Researcher: The target is an HMA domain-containing protein from a candidate division Zixibacteria bacterium.

Target sequence: MKRLKITGMKCPECAQTIKNSLEKVDGVDSALVDLDKDEATIMFEGSGPNDEALITAVKDSGYTADVITPTSKK

Starting antibody Fv, numbered sequentially along each chain: VH: QVQLQQSGPGLVKPSQTLSLTCAISGDSISNTWAGWNWIRQSPSRGLEWLGRILPHKKNGNDYALSVKSRITINPDTSKNQFSLQLNSVTPEDTAVYYCARENASLRNAIDIWGQGTLVTVSS VL: DIQMTQSPSSLSASVGDRVTITCRASQTVSKFLAWYQQKPGKAPKLLIYAASSLQSGVPSRFSGSGSGTDFTLTISSLQPEDFATYYCQQGLDDTTFGQGTKVEIK

The two are predicted to dock like this:
């Protein structure tokens, strides 16, 4: 899966709009958009969607996104 | 229709706490599309955002870095009001203070402003 | 922290002139950009939201354009009642205002 940091999302309807846009991107199975965390989680199989395509989809819906690198450990 | 009515003292002594209240009519403080803001204006700094609460969002409070250590904004849902407290004021905190509604459906523009309260910080 | 820089700081124009005011953000604010008019002794009044959408009750001579970092407010034919100070505001995450543009009628 991939995670995005979403900026500008402040209401439940905003989150639904972003979810709809993300789910139209090739390679995305589903998106979970969490208003309280300002994050989207992208579910996919295989190599998955292109990062720039995800960022563009959020931008086209009128918000901004950055891909979160999943390095945390410890 | 929607109105924000401010109240609170206009004169505060240095080192004390500035306290203002904003009463909401024609809307609910729990509106999931709204953010409730305090903004001040002075000749030297222009319009300066102080902070915002989003009662419908976990961790929805956000404060300007310049005042973050001194500011509190609290909702009072039973009275349909929200408040500003700014601690340890100095004469540089002299300004007209506005409460304001931010509207998420308008890309977070401020669509409703209170009438403004001149607060003077002086001994 | 996103800085908003308006240009010019003030201008003088005649009734009927086309007036443009610019606002530049230090980083992208997408379309989270609004324009306000403020007359002395009054609270600001919303003119334009989402960079280019006209607020209800605002005369059509006001228009906004731009996205990302560069934005423009245009008054197509300046009227005597347009004497005021104009502010841009970004609302992407926190909120920042431009320093204002004072429009004086000759």

Modeller: The structures are computed, so every effect on binding is a prediction rather than a measurement.

Researcher: Does heavy-chain L54E, in CDR-H2, make a worse binder than the starting baseline?

Modeller: Yes, it is predicted to bind far worse. L54 rests against target K10, and the mutant has no reliable pose. Although glutamate could in principle pair with lysine, this spot may need a nonpolar surface against the lysine's hydrocarbon stem.

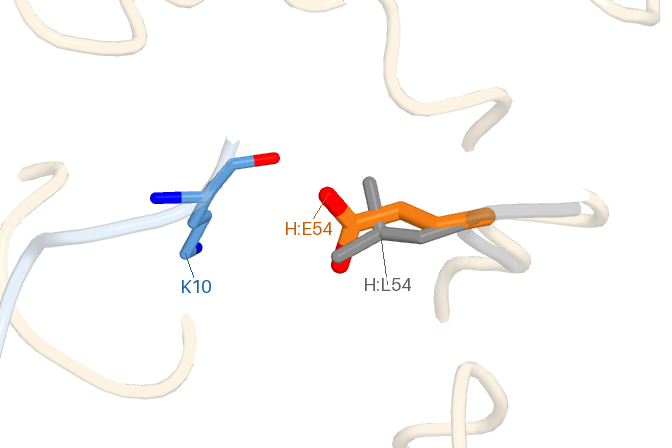
Heavy-chain L54E laid onto the baseline's pose near target K10, with the old side chain gray, the new one orange and target residues blue. In every panel, a dashed line is a polar contact in that particular model; only those that persist from model to model count as bonds in the text.

Researcher: What does light-chain L92Q, in CDR-L3, do to complex formation?

Modeller: It is predicted to leave it essentially unaffected. Like leucine, glutamine lies against target T7 and makes a backbone-to-backbone hydrogen bond with G8. Its added hydrogen bond to target T64 brings no evident benefit, so the baseline stays.

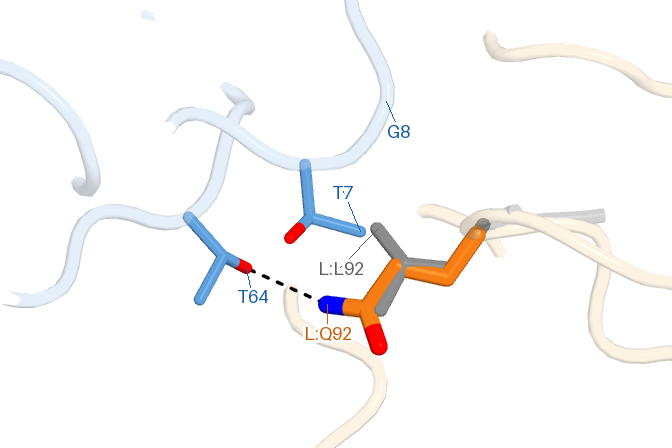
Light-chain L92Q with target T7, G8 and T64.

Researcher: Take heavy-chain W33Q in CDR-H1 together with light-chain D93Q in CDR-L3: better, worse or equivalent?

Modeller: Equivalent, as modelled. Heavy-chain position 33 trades a glancing contact with target C11 for a hydrogen bond to E13. Light-chain position 93 loses its packing on target T7 but keeps its backbone hydrogen bond to K10. The effects could be small or could cancel, and neither substitution is kept.

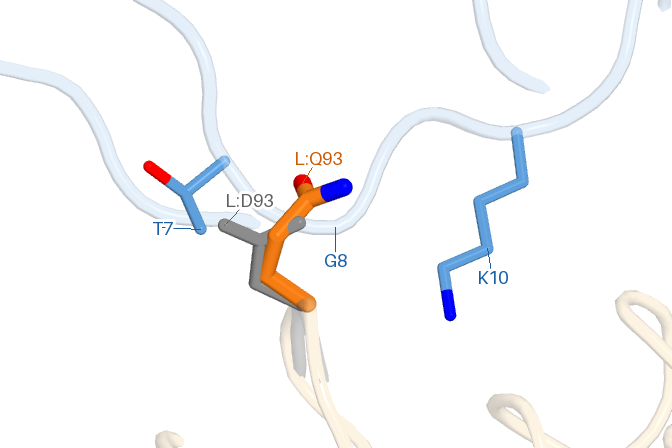
Light-chain D93Q with target T7, G8 and K10.

Researcher: Is binding up, down or flat with heavy-chain K58R, in CDR-H2?

Modeller: The prediction is flat. Both residues sit against target D36 and hydrogen-bond to it through their own backbone, which a swap between long, positive side chains can preserve.

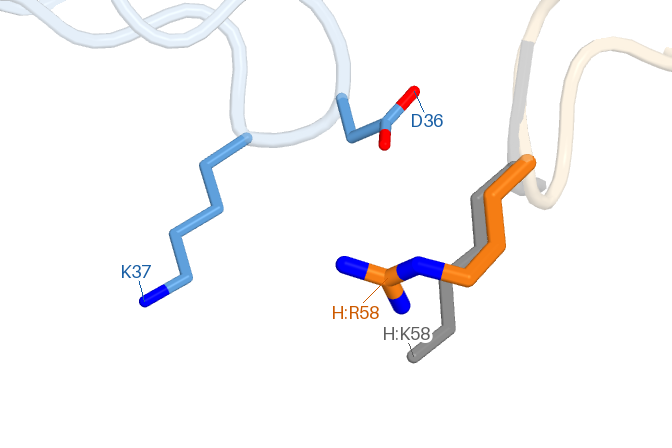
Heavy-chain K58R with target D36 and K37.

Researcher: Should light-chain L92I be avoided?

Modeller: Not necessarily; it is predicted to be neutral. Isoleucine retains the contact with target T7 and the backbone bond to G8, so moving the side chain's branch point seems to matter little.

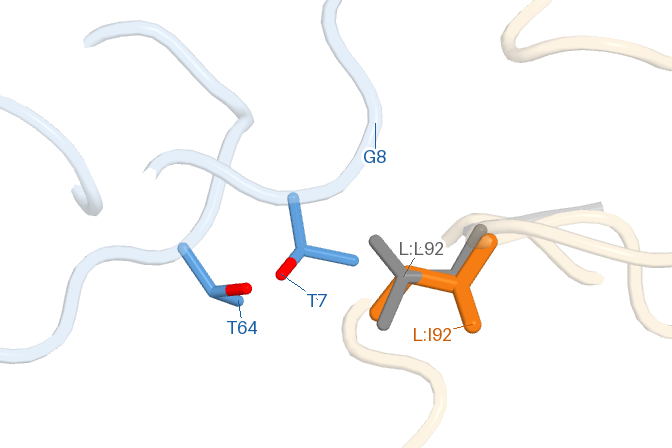
Light-chain L92I with target T7, G8 and T64.

Researcher: Is the binder any worse with heavy-chain T32S, in CDR-H1?

Modeller: No, it is expected to bind about the same. Serine still meets target P12, so threonine's methyl group looks dispensable. Heavy-chain R107 also picks up a hydrogen bond to the target's G62 backbone, but the baseline is unchanged.

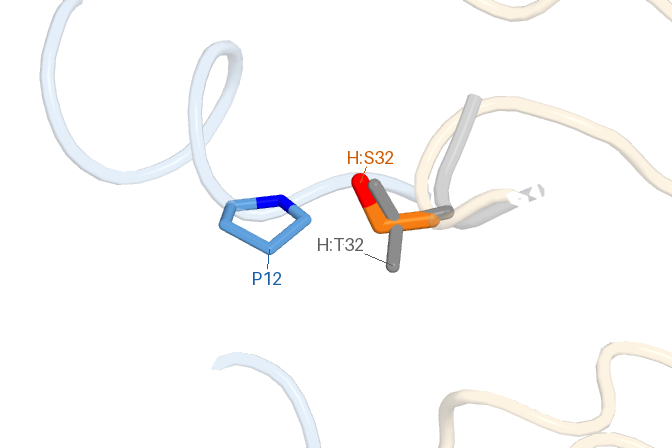
Heavy-chain T32S with target P12.

Researcher: How does complex formation respond to heavy-chain R107Q, in CDR-H3?

Modeller: It is predicted to be largely unaffected. Arginine hydrogen-bonds to the target's S61 backbone and to Y63, and also leans on that tyrosine, whereas glutamine only grazes G62. The arginine's contacts apparently contribute less than they suggest, perhaps because its polar groups are as well satisfied in water.

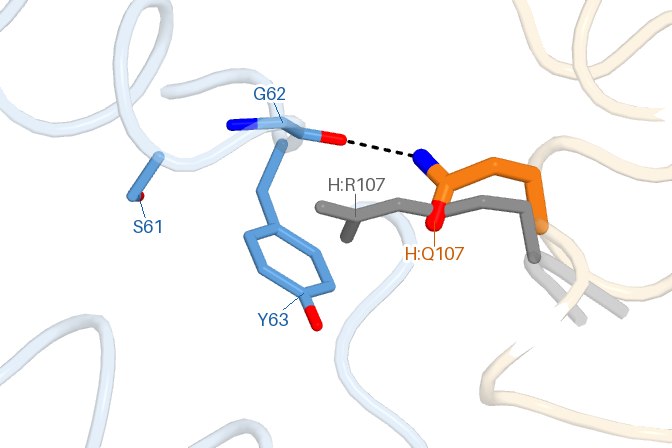
Heavy-chain R107Q with target S61, G62 and Y63.

Researcher: How would you rate light-chain F32M, in CDR-L1?

Modeller: A far better binder by prediction, and the new baseline. Methionine covers target G8 and Y63, just as phenylalanine does. The gains appear nearby, where heavy-chain N108 now hydrogen-bonds to the target's G8 backbone and light-chain S30 to its Y63 backbone. A flexible side chain in place of a rigid ring may let these loops settle closer together.

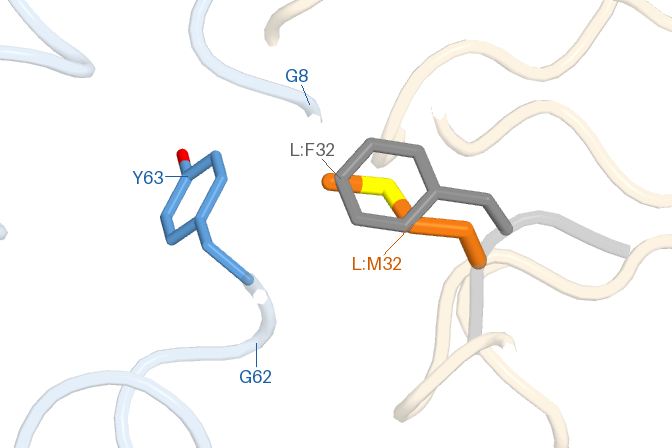
Light-chain F32M with target G8, G62 and Y63.

Researcher: Which way does binding go with light-chain S30R, also in CDR-L1?

Modeller: Sharply down, in the model. Serine hydrogen-bonds to the backbone of target K59, G62 and Y63 and nestles against Y63. With arginine no dependable pose emerges, plausibly because so long a residue cannot fit this close to the target's main chain.

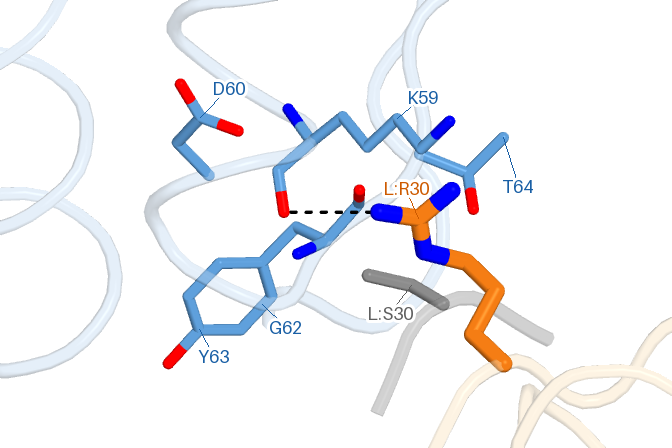
Light-chain S30R with target K59, D60, G62, Y63 and T64.

Researcher: Is light-chain S30N one to avoid?

Modeller: Not necessarily; predicted binding holds about level. Asparagine keeps the bonds to the target's K59 and Y63 backbone and packs against G62. Elsewhere, heavy-chain R107 loses its packing on target Y63, heavy-chain N108 its bond to G8, and light-chain L92 its contact with T64. A compact polar residue seems tolerable, but the baseline retains serine.

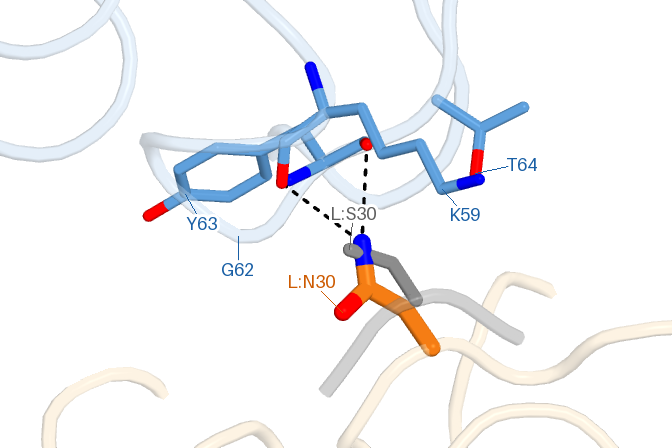
Light-chain S30N with target K59, G62, Y63 and T64.

Researcher: Does light-chain S30Y bind worse than the baseline?

Modeller: Yes, far worse according to the prediction, with no trustworthy pose. Tyrosine has a hydroxyl too, but at the end of a bulky ring, probably too far out to replace serine's bonds to the target backbone. Together with arginine and asparagine, this suggests a size limit.

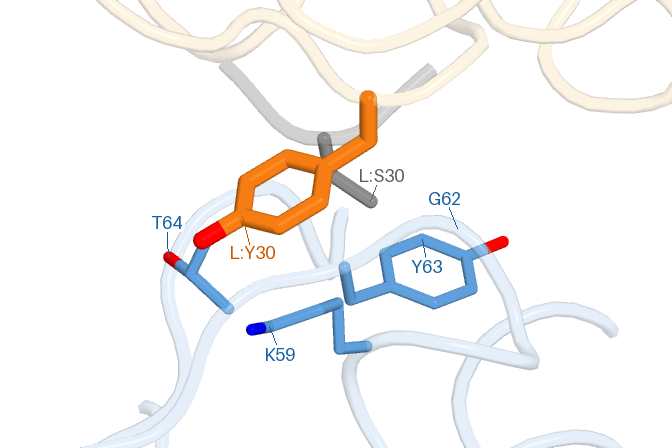
Light-chain S30Y with target K59, G62, Y63 and T64.

Researcher: What do you expect for complex formation with light-chain G91F, in CDR-L3?

Modeller: It is predicted to be strongly disfavoured. Glycine's backbone hydrogen-bonds to target K10, while the mutant cannot be placed with confidence. A ring may crowd neighbouring binder residues or disturb a loop shape that depends on glycine.

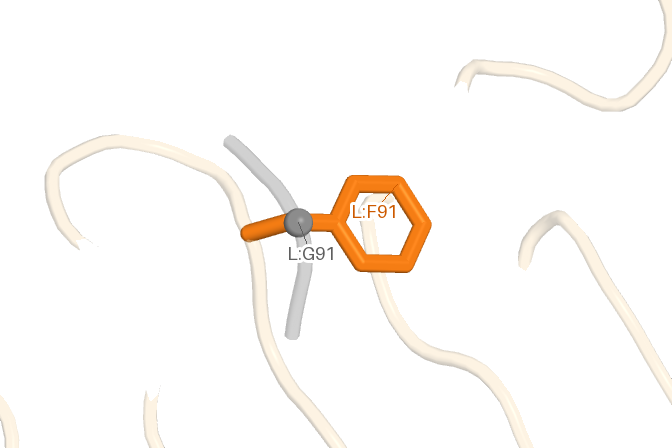
Light-chain G91F laid onto the baseline's pose, with no target residue near enough to be drawn.

Researcher: Is light-chain L92G better, worse or equivalent?

Modeller: Better, as computed, and it becomes the baseline. Leucine's contacts with target T7 and T64 and its backbone bond to G8 give way to a backbone hydrogen bond to K10. Neighbouring light-chain D93 releases target K10, forming a salt bridge with K5 and a hydrogen bond to the G8 backbone, while heavy-chain R107 gains packing on G62. Since glutamine and isoleucine made little difference here, glycine's freedom to rearrange the loop is a likely explanation.

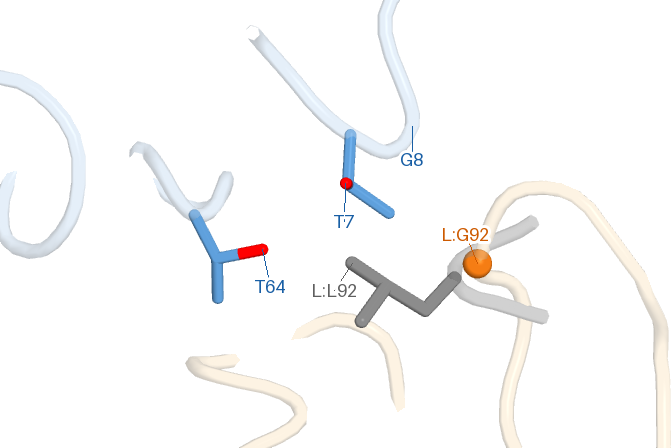
Light-chain L92G with target T7, G8 and T64.

Researcher: Up, down or flat for light-chain G91S?

Modeller: Down, in the prediction. In this baseline glycine only brushes target G8 and K10; serine brushes just K10, and light-chain M32 gains a contact with T7. These shifts hardly explain the loss. With phenylalanine also unfavourable, the loop may need glycine's small size or backbone flexibility.

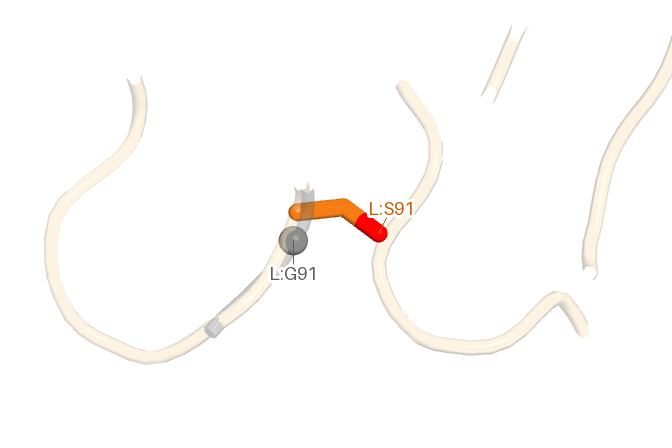
Light-chain G91S, with no target residue near enough to be drawn.

Researcher: Should we avoid pairing heavy-chain K57R in CDR-H2 with heavy-chain A104S in CDR-H3?

Modeller: Yes, predicted binding drops steeply. Arginine keeps lysine's salt bridge to target D38 and contact with L35, adds hydrogen bonds to the M9 and L35 backbone, and loses the packing on D36. Serine keeps alanine's contact with target C11 but not with K10.

Heavy-chain K58 also loses its backbone bond to target D36, and light-chain D93 ends up near the like-charged D38, while light-chain S30 gains packing on G62. The new bonds apparently fail to offset the disruption, though neither substitution can be blamed individually.

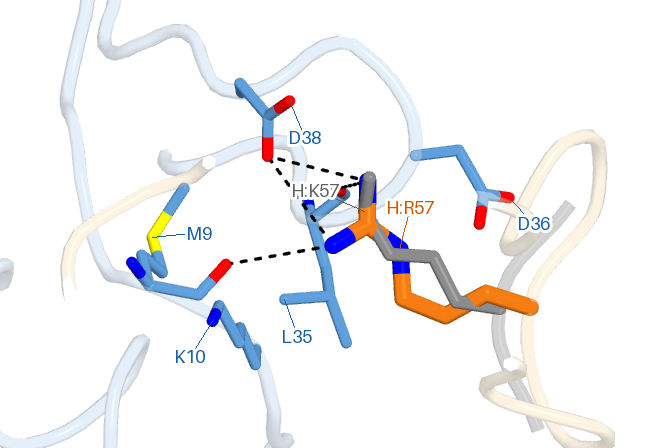
Heavy-chain K57R with target M9, K10, L35, D36 and D38.

Researcher: Do heavy-chain A34I in CDR-H1 and heavy-chain R107M together make a worse binder?

Modeller: No, the mutant is predicted to bind better, and both enter the baseline. Neither residue at position 34 touches the target consistently. Methionine keeps arginine's packing on target G62 and Y63 without the hydrogen bonds to S61 and Y63. Heavy-chain W33 gains contact with target E13, and light-chain S30 packs against G62 and bonds to its backbone. Methionine may suit the tyrosine's surface, or isoleucine may reposition its own loop; their contributions cannot be separated.

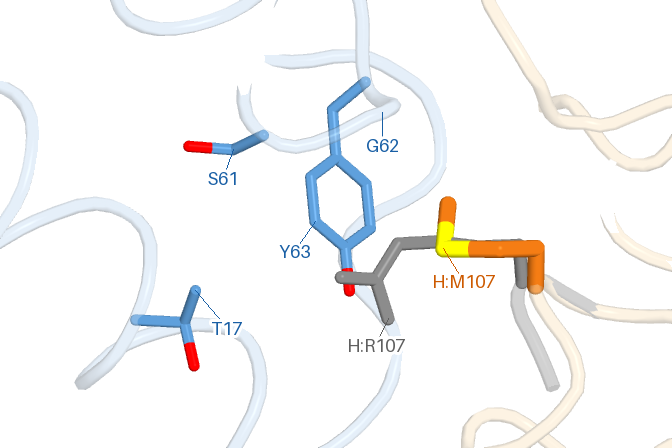
Heavy-chain R107M with target T17, S61, G62 and Y63.

Researcher: What happens to complex formation with heavy-chain R52K, in CDR-H2, plus light-chain D93A?

Modeller: It is predicted to be heavily disfavoured. Lysine remains near the like-charged target K10 but lacks arginine's packing against it. Alanine escapes the repulsion from target D38, yet gives up the K5 salt bridge, T7 contact and G8 hydrogen bond, leaving a backbone bond to K10.

Heavy-chain E102 also loses its salt bridge to target K10, heavy-chain N108 its packing there, and light-chain K31 its backbone bond to G62. The network around K10 seems to unravel, and either substitution could be responsible. The earlier neutral mutant containing D93Q predates the K5 salt bridge, so it cannot settle this.

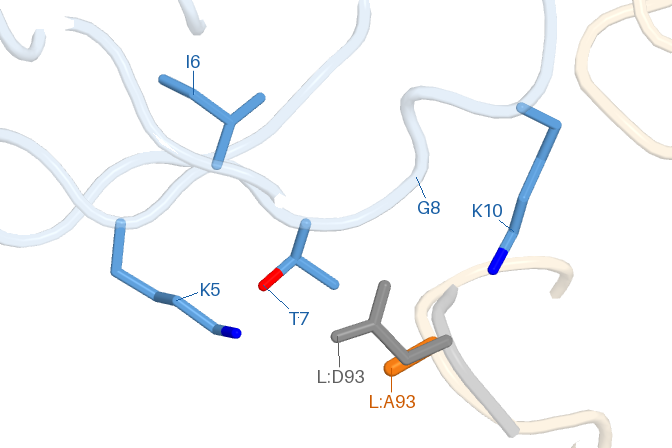
Light-chain D93A with target K5, I6, T7, G8 and K10.

Researcher: Which design comes out best overall?

Modeller: The one carrying light-chain F32M and L92G with heavy-chain A34I and R107M. It is predicted to bind far better than the starting antibody, with a confidently modelled interface.

Final sequences: VH: QVQLQQSGPGLVKPSQTLSLTCAISGDSISNTWIGWNWIRQSPSRGLEWLGRILPHKKNGNDYALSVKSRITINPDTSKNQFSLQLNSVTPEDTAVYYCARENASLMNAIDIWGQGTLVTVSS VL: DIQMTQSPSSLSASVGDRVTITCRASQTVSKMLAWYQQKPGKAPKLLIYAASSLQSGVPSRFSGSGSGTDFTLTISSLQPEDFATYYCQQGGDDTTFGQGTKVEIK

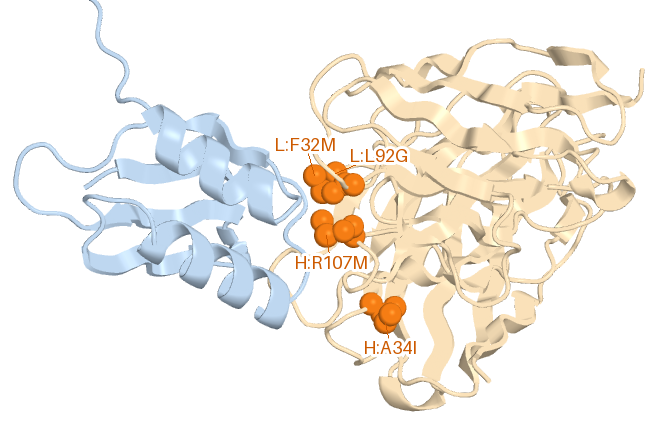
The final complex, with the target pale blue, the binder pale orange and the side chains that differ from the start as orange spheres.

Researcher: So what does this target want from a binder?

Modeller: The predictions favour enclosing target K10, with heavy-chain E102 supplying the opposite charge, R52, L54 and N108 packing around it, and H56 bonding to its backbone. Light-chain positions 91 and 92 do best as glycines, whose backbones bond to K10. On either side, acidic light-chain D93 pairs with target K5, and basic heavy-chain K57 with D38.

Along target G8, G62 and Y63, they favour flexible nonpolar packing from methionine at light-chain 32, and possibly at heavy-chain 107 alongside I34. Light-chain 30 needs a small polar residue that can reach the target's backbone.

They argue against bulk at light-chain 30, side chains at light-chain 91, glutamate at heavy-chain 54, and the pairs K57R with A104S and R52K with D93A. Extra hydrogen bonds alone do not ensure better predicted binding; the gains coincide with neighbouring residues fitting the target more closely.